The target was an ArnR1-like winged helix-turn-helix domain-containing protein from a Thorarchaeota archaeon.

Target sequence: MSEKEKLYKAIERAGLGDGLIGRSHGLILEALTTGDFCKSEIFDKVKGKNYLTAPQQVIRATDQLVEIGAVKAVGKRKTEYAEIGEEEEVYSITDRGRILLEDLRAKFSTFER

Starting minibinder sequence: SEEERRRARKLLRRVERQGDPEKLAYVVYRLIRFFANSDDPEDRRFLRYLIRRYAYLLRIIAQ

Structure prediction before any mutation:
């Protein structure tokens, strides 16, 4: 089974097949092509770029990308939230995530507004 | 805990000084989620304060 077939099977198993993977997921994947980042850093990179980049939407979209295997947790980092006793999970794009990003770029002329 | 609430207030003050309402909204949302599962009456009181104090940001987020 190809990685692309595995990707779309994972999307269907997660219940995300009816266009629920969209521009915000593309923005997150693009951010993660430039480095490994935690959710707060991803939010800082994508905030204000389209109407689907509110905090809940970015957090949820990142978790969805992890669920389908497009993004994986690779470590933990102390951030400004560490002042309340939290480390943040650090995320990396996977090969599956790069395939998804390519498909999203073919579907959308831009991920911004 | 009291220590967590104290740290949260310090974080909020710092982020408010930055003047970035999208960043502040992110921080407020994360703190609401952090305290939402607590059985501690003081944490629940602090959660109600966050919601009341920052309600204007929560309305703006849903543009």
């Amino acid at each position: 089974m190809s990685e692309k077939e595995k990707l779309y099977k994972a999307i269907e198993r997660a219940g995300l097949g009816d266009g629920l993977i969209g521009r915000s997921h593309g923005l997150i994947l693009e951010a993660l092509t430039t480095g490994d980042f935690c959710k707060s850093e991803i939010f800082d990179k994508v905030k204000g770029k389209n109407y689907l980049t509110a905090p809940q939407q970015v957090i949820r979209a990142t978790d969805q990308l992890v669920e389908i295997g497009a993004v994986k947790a690779v470590g933990k980092r102390k951030t400004e939230y560490a002042e309340i006793g939290e480390e943040e999970e650090v995320y990396s794009i996977t090969d599956r995530g790069r395939i998804l990003l390519e498909d999203l770029r073919a579907k959308f002329s831009t991920f911004e507004r | 805990s009291e220590e967590e609430r104290r740290r949260a207030r310090k974080l909020l003050r710092r982020v408010e000084r930055q003047g970035d309402p999208e960043k502040l909204a992110y921080v407020v949302y994360r703190l609401i989620r952090f305290f939402a599962n607590s059985d501690d009456p003081e944490d629940r009181r602090f959660l109600r304060y966050l919601i009341r104090r920052y309600a204007y940001l929560l309305r703006i987020i849903a543009q």

Every structure and every change in binding described here was predicted by computer, and none was measured.

The first mutant changed the binder's Gln18 to Arg and Lys23 to Met, and it came out ahead in the prediction. Gln18, in helix 1, had no steady partner, whereas arginine formed a salt bridge with the target's Glu80. In helix 2, Lys23 had paired with target Asp44 and Glu80, while methionine lay against Phe43, Asp44, Lys47 and Tyr81. Together, the substitutions plausibly added nonpolar contact while keeping Glu80 paired. This became the parent sequence.

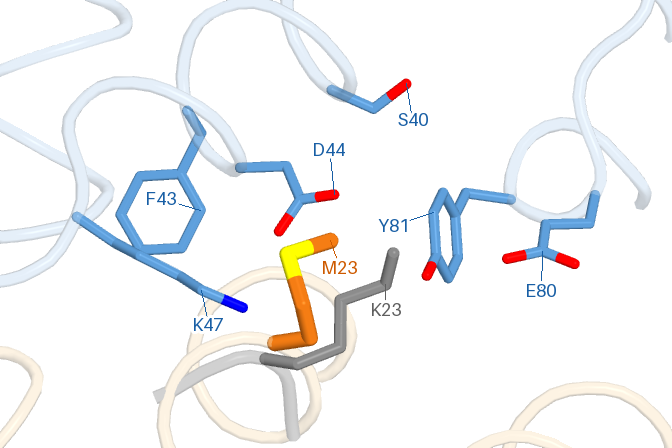
Lys23 to Met near Phe43, Asp44, Lys47, Glu80 and Tyr81, with the old side chain in gray, the new one in orange and target residues in blue. Only one of the repeated predictions is pictured each time, with dashes for its possible hydrogen bonds; only those that persist from model to model count as bonds in the text.

Arg7 to Asn with Tyr29 to Leu ranked lower than that parent. Asn7 still touched the target's Ile84 and added a hydrogen bond to the Glu83 backbone. Tyr29, in helix 2, had covered target Pro55, Gln56 and Ile59, but leucine reached only the first two, and the binder's Arg30 also lost Ile59. Uncovering that hydrophobic side chain may have been the cost.

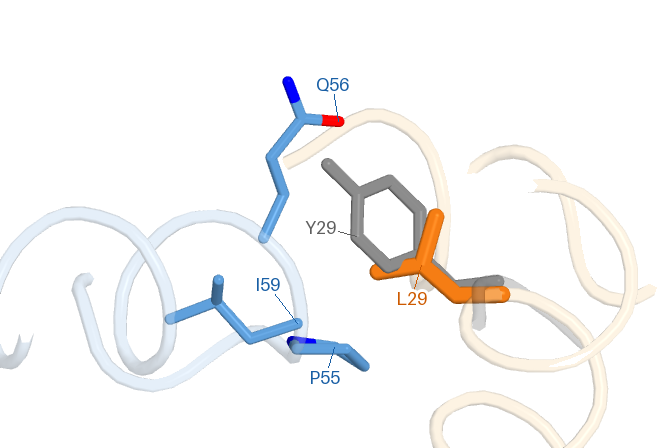
Tyr29 to Leu beside target Pro55, Gln56 and Ile59.

Changing Arg14 to Ala, Tyr29 to Phe and Phe34 to Leu gave a poorer predicted binder. Phe29 and Leu34 kept their predecessors' partners, although Arg30 again left the target's Ile59. The clearest loss was in helix 1, where alanine could replace neither Arg14's salt bridge to target Glu83 nor its hydrogen bond to the Glu80 backbone.

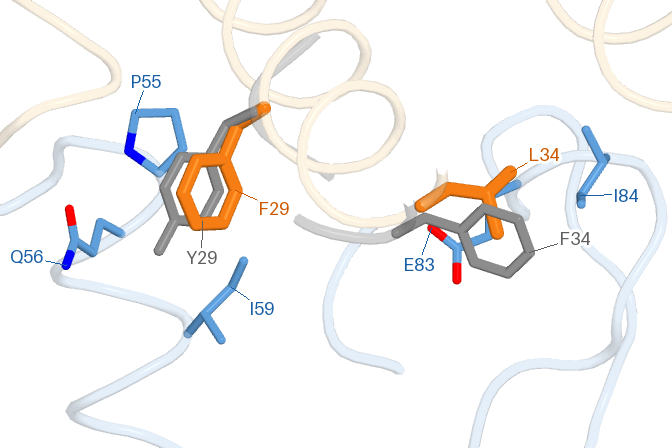
Tyr29 to Phe and Phe34 to Leu, with target Pro55, Gln56, Ile59, Glu83 and Ile84.

With Glu4 to Asp, Leu11 to Arg and Tyr29 to Lys, predicted affinity was far lower. The binder could not be placed reliably, so its new contacts were unknown. In the parent, Glu4 had only grazed the target's Ile84, but Leu11 had rested on Tyr81 and Tyr29 on the patch around Pro55. Putting charges at both packing positions may have been the problem.

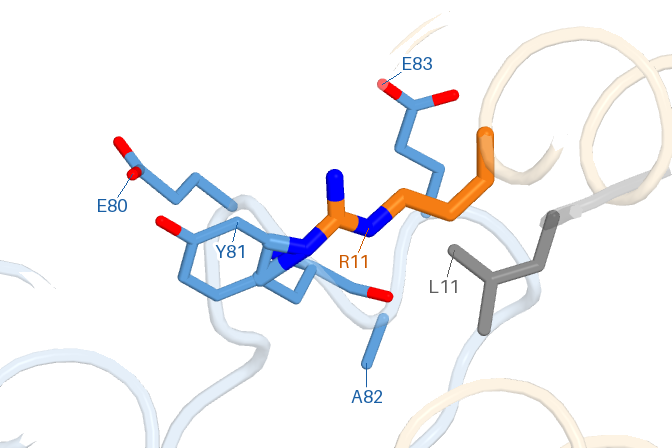
Leu11 to Arg near target Glu80, Tyr81, Ala82 and Glu83.

Met23 to Val, Tyr26 to Trp and Ile60 to Phe together fell far behind in the prediction, again without a dependable model of the complex. Ile60 had been marginal, but Met23 had touched four target residues, and Tyr26 had lain against Ser40, Phe43, Pro55 and Ile59. Short, branched valine may have lacked methionine's reach, though no single substitution could be blamed.

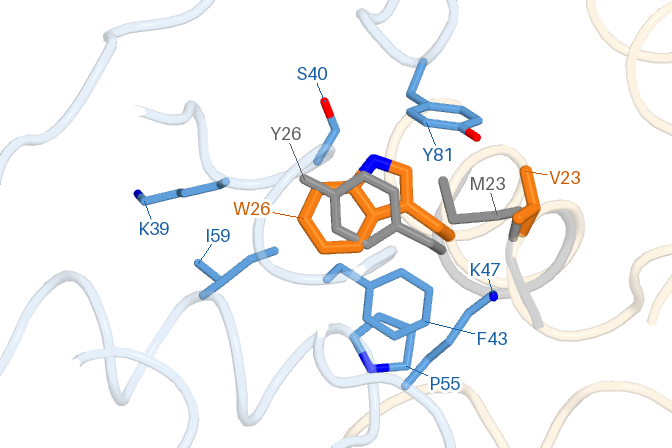
Tyr26 to Trp and Met23 to Val among target Ser40, Phe43, Lys47, Pro55, Ile59 and Tyr81.

Asp20 to Glu combined with Tyr29 to Leu was expected to hurt badly, and its docking was uncertain. Asp20, in the loop before helix 2, had paired with the target's Lys47 while sitting near the like charge of Asp44. A longer acid might have upset that balance, adding to any cost of losing the ring at position 29.

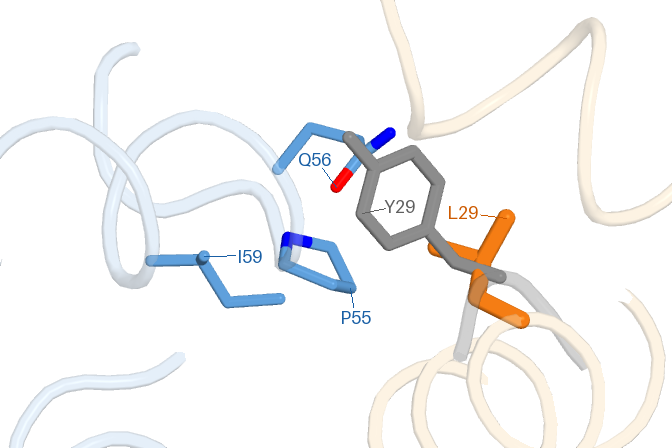
Tyr29 to Leu, shown with target Pro55, Gln56 and Ile59.

The mutant carrying Lys10 to Asn, Glu22 to Ala and Tyr26 to Phe ranked lower, with no trustworthy placement. Lys10 had had no regular partner. Alanine removed most of a side chain that had lain along the target's Phe43 and Lys47, and phenylalanine lacked the hydroxyl for Tyr26's hydrogen bond to the Ser40 backbone. Either loss could have mattered.

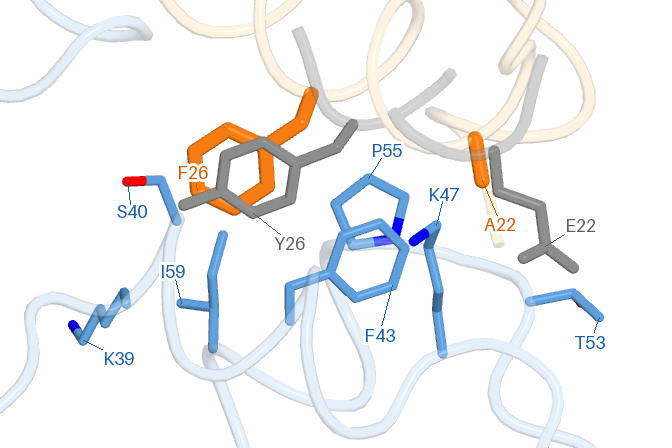
Tyr26 to Phe and Glu22 to Ala near target Ser40, Phe43, Lys47, Pro55 and Ile59.

Tyr29 to His plus Phe34 to Ile came out behind in the prediction. Ile34 still met the target's Ile84, but the smaller, more polar histidine lost Pro55 and only brushed Gln56 and Ile59. The binder's Arg30 traded Ile59 and a Glu88 salt bridge for contacts with Tyr81, Ala82 and Glu86, which apparently did not compensate.

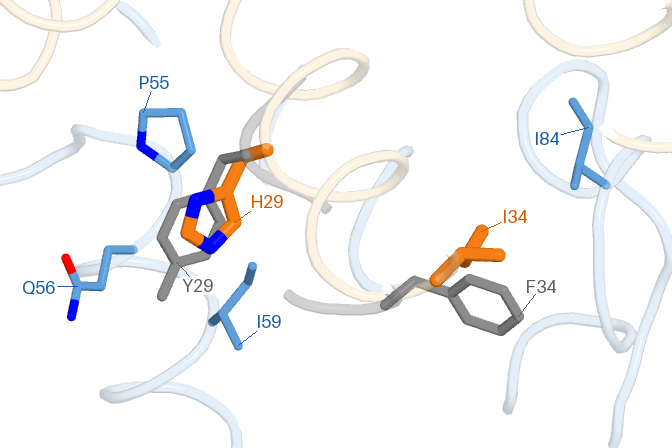
Tyr29 to His and Phe34 to Ile, with target Pro55, Gln56, Ile59 and Ile84.

Leu11 to Gln and Tyr26 to Val made a much poorer predicted binder, whose position on the target was unresolved. A polar amide replaced the leucine against target Tyr81, and valine was probably too small to span the surface from Ser40 to Ile59 as the ring had.

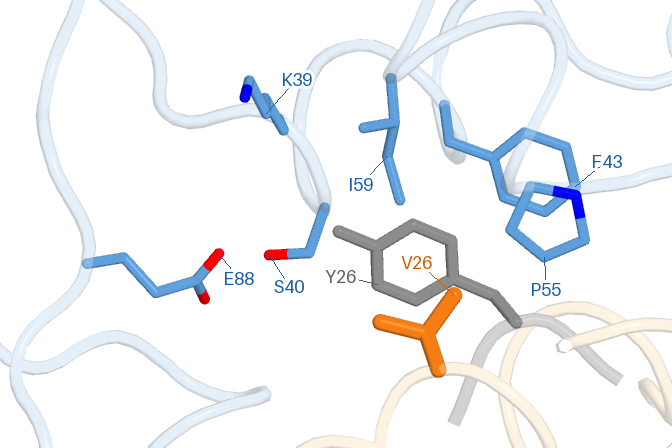
Tyr26 to Val near target Lys39, Ser40, Phe43, Pro55 and Ile59.

For Arg18 to His with Tyr29 to Phe, predicted affinity was lower. Histidine touched the target's Tyr81 but gave up the Glu80 salt bridge. Phe29 kept all three of tyrosine's partners, and the binder's Gln63 backbone gained a hydrogen bond to Gln56. The lost charge pair was the likeliest explanation, although both Phe29 mutants had fallen behind, so the hydroxyl might also have counted.

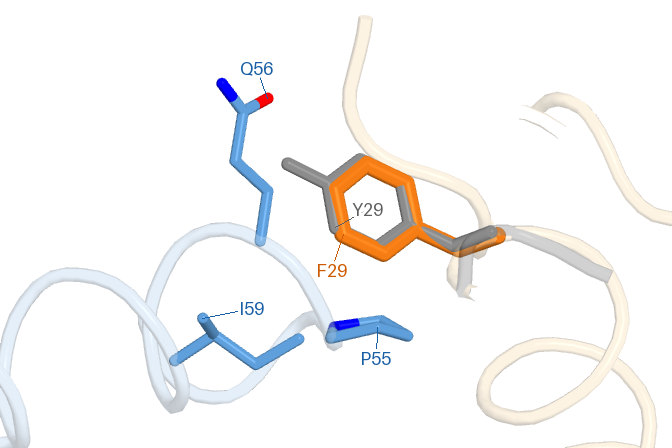
Tyr29 to Phe against target Pro55, Gln56 and Ile59.

Glu22 to Tyr together with Tyr26 to Trp was expected to help. Tyr22 kept the target's Phe43 and Lys47 and extended to Gly48 and Thr53. Trp26 lost the hydrogen bond to Ser40 but kept tyrosine's packing partners and added Lys39. Nearby, the binder's Arg30 left Ile59 and paired with Glu86. Two broad rings, one helical turn apart, probably buried more surface around Phe43. Trp26 had earlier appeared with Val23 and Phe60, so that setback could not be pinned on tryptophan alone. This mutant became the parent sequence.

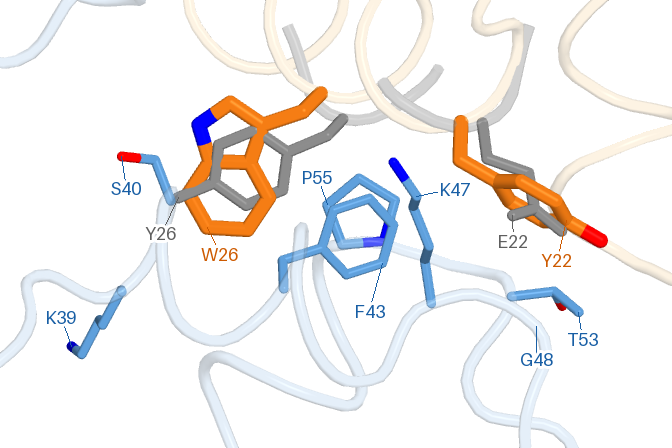
Tyr26 to Trp and Glu22 to Tyr among target Lys39, Ser40, Phe43, Lys47, Gly48, Thr53 and Pro55.

Phe34 to Lys, Leu58 to Met and Ile60 to Glu ranked higher still. Phe34 had leaned on the target's Ile84, whereas lysine bridged to both Glu83 and Glu86, a good charge match for that acidic loop. The binder's Arg14 meanwhile lost its Glu83 pairing but bonded to the Ala82 backbone. In helix 3, Met58 reached target Ala54, where leucine had made no steady contact, and the binder's Tyr54 settled on Pro55. Glu60 lost isoleucine's faint touch on Thr53. All three substitutions were carried forward.

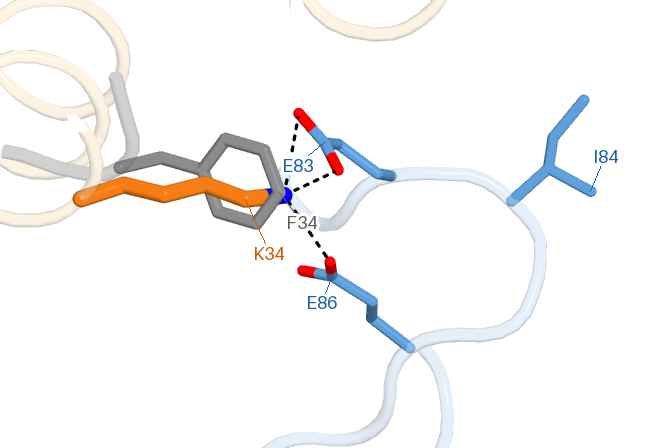
Phe34 to Lys beside target Glu83, Ile84 and Glu86.

Leu11 to Phe with Lys34 to Leu was a far poorer predicted binder than the new parent. Phe11 touched the same target residues as leucine, Tyr81, Ala82 and Glu83, though Arg14 lost its bond to the Ala82 backbone. Leu34 could form neither salt bridge. Losing the charge probably hurt, and the bulkier ring may also have disturbed the fit of helix 1.

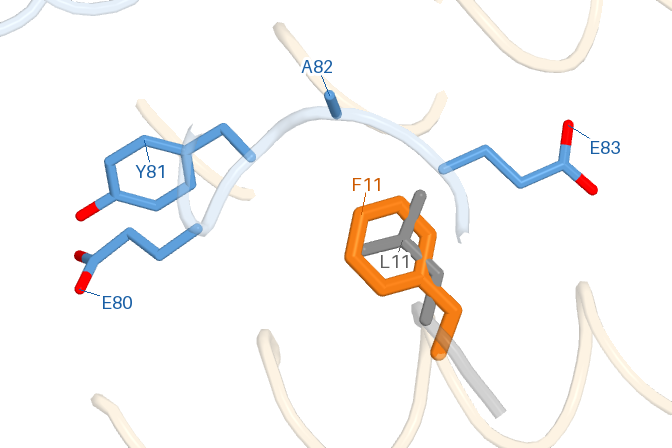
Leu11 to Phe near target Glu80, Tyr81, Ala82 and Glu83.

Changing the binder's Glu16 to Ala and Arg44 to Gln left predicted affinity essentially unchanged. Neither position engaged the target steadily before or after, which fit the flat result. The parent sequence was kept.

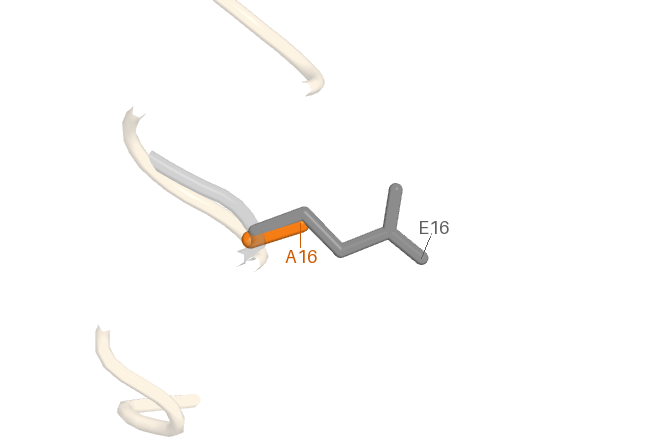
Glu16 to Ala, with no target residue close enough to be drawn.

Val27 to Ala, Arg33 to Glu and Ala62 to Asn came out ahead in the prediction. Alanine gave up valine's contact with the target's Tyr81, and position 33 had no steady partner either way. Asn62, near the end of helix 3, added a hydrogen bond to target Thr53 that alanine's side chain could not make. The binder's Met58 also reached Thr53, and Arg30 regained Ile59. These gains may have outweighed the loss, and the mutant became the parent sequence.

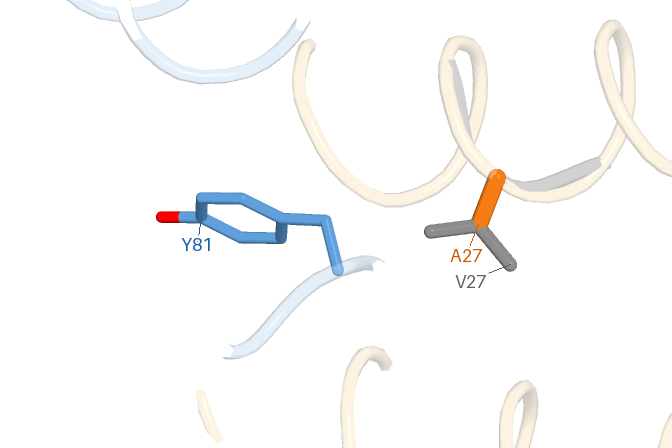
Val27 to Ala beside target Tyr81.

Leu11 to Phe, Met23 to His and Met58 to Tyr ranked far lower and yielded no credible arrangement of the two proteins. Leu11 and Met23 had both touched the target's Tyr81, and Met58 had fitted against Thr53 and Ala54. Rigid rings may have suited these spots less well than aliphatic chains did.

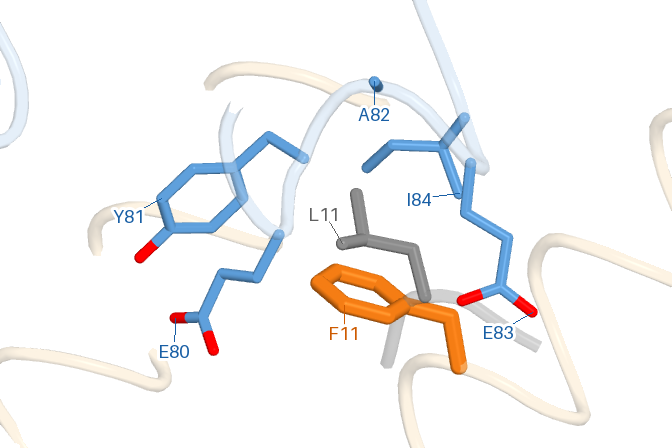
Leu11 to Phe, shown with target Glu80, Tyr81, Ala82, Glu83 and Ile84.

Arg7 to Asp, Tyr54 to Val and Ile61 to Leu were expected to hurt greatly. The binder's Tyr54 had packed against target Pro55 and hydrogen-bonded to Gln56, and valine did neither. Leu61 barely reached Thr53, which isoleucine had pressed against, so helix 3 appeared to loosen in two places. Asp7 put a negative charge near target Glu83, and the binder's Lys10 and Leu11 lost Ile84 and Ala82, respectively.

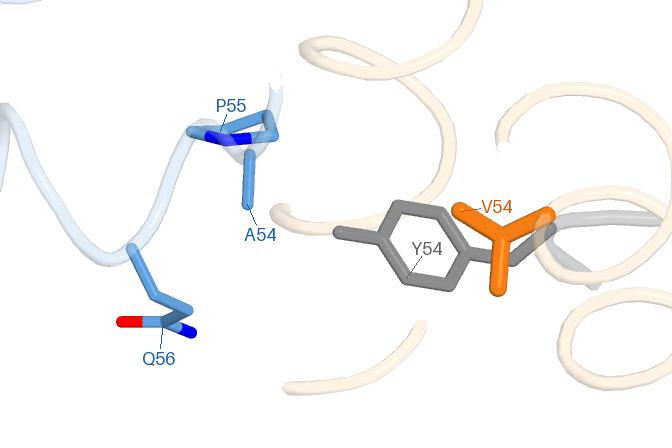
Binder Tyr54 to Val near target Ala54, Pro55 and Gln56.

The best design overall was therefore the parent that had gained Ala27, Glu33 and Asn62. It also carried Arg18, Tyr22, Met23, Trp26, Lys34, Met58 and Glu60. It was a far better predicted binder than the starting design, and its interface was modelled with confidence.

Final sequence: SEEERRRARKLLRRVERRGDPYMLAWAVYRLIEKFANSDDPEDRRFLRYLIRRYAYLMREINQ

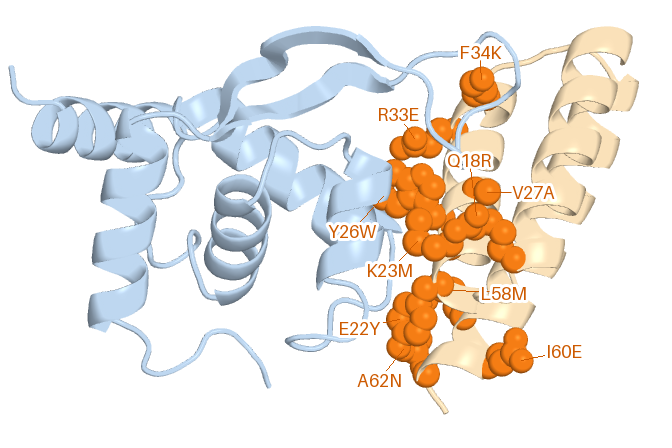
The final complex, with the target in pale blue, the binder in pale orange and side chains that differ from the start as orange spheres.

Because substitutions always came in groups, the lesson at each position remained an inference. The predictions favored large aromatics on helix 2: Tyr22 and Trp26 around the target's Phe43, and Tyr29 over Pro55, Gln56 and Ile59. They favored aliphatic side chains, Leu11 and Met23, against target Tyr81. Charges on the binder did well when they complemented the target, with Arg18 facing Glu80, Lys34 facing Glu83 and Glu86, and Asp20 facing Lys47, while Arg14 bonded to the backbone of the acidic loop. On helix 3, the preferred combination was Tyr54 against target Pro55 and Gln56, with hydrophobic Met58 and Ile61 and hydrogen-bonding Asn62 around Thr53.

The predictions argued against smaller side chains at binder positions 22, 26 and 54, against polar or aromatic residues at 11, and against removing the positive charges at 14, 18 and 34. Every mutant that replaced Met23 or Tyr29 also fell behind.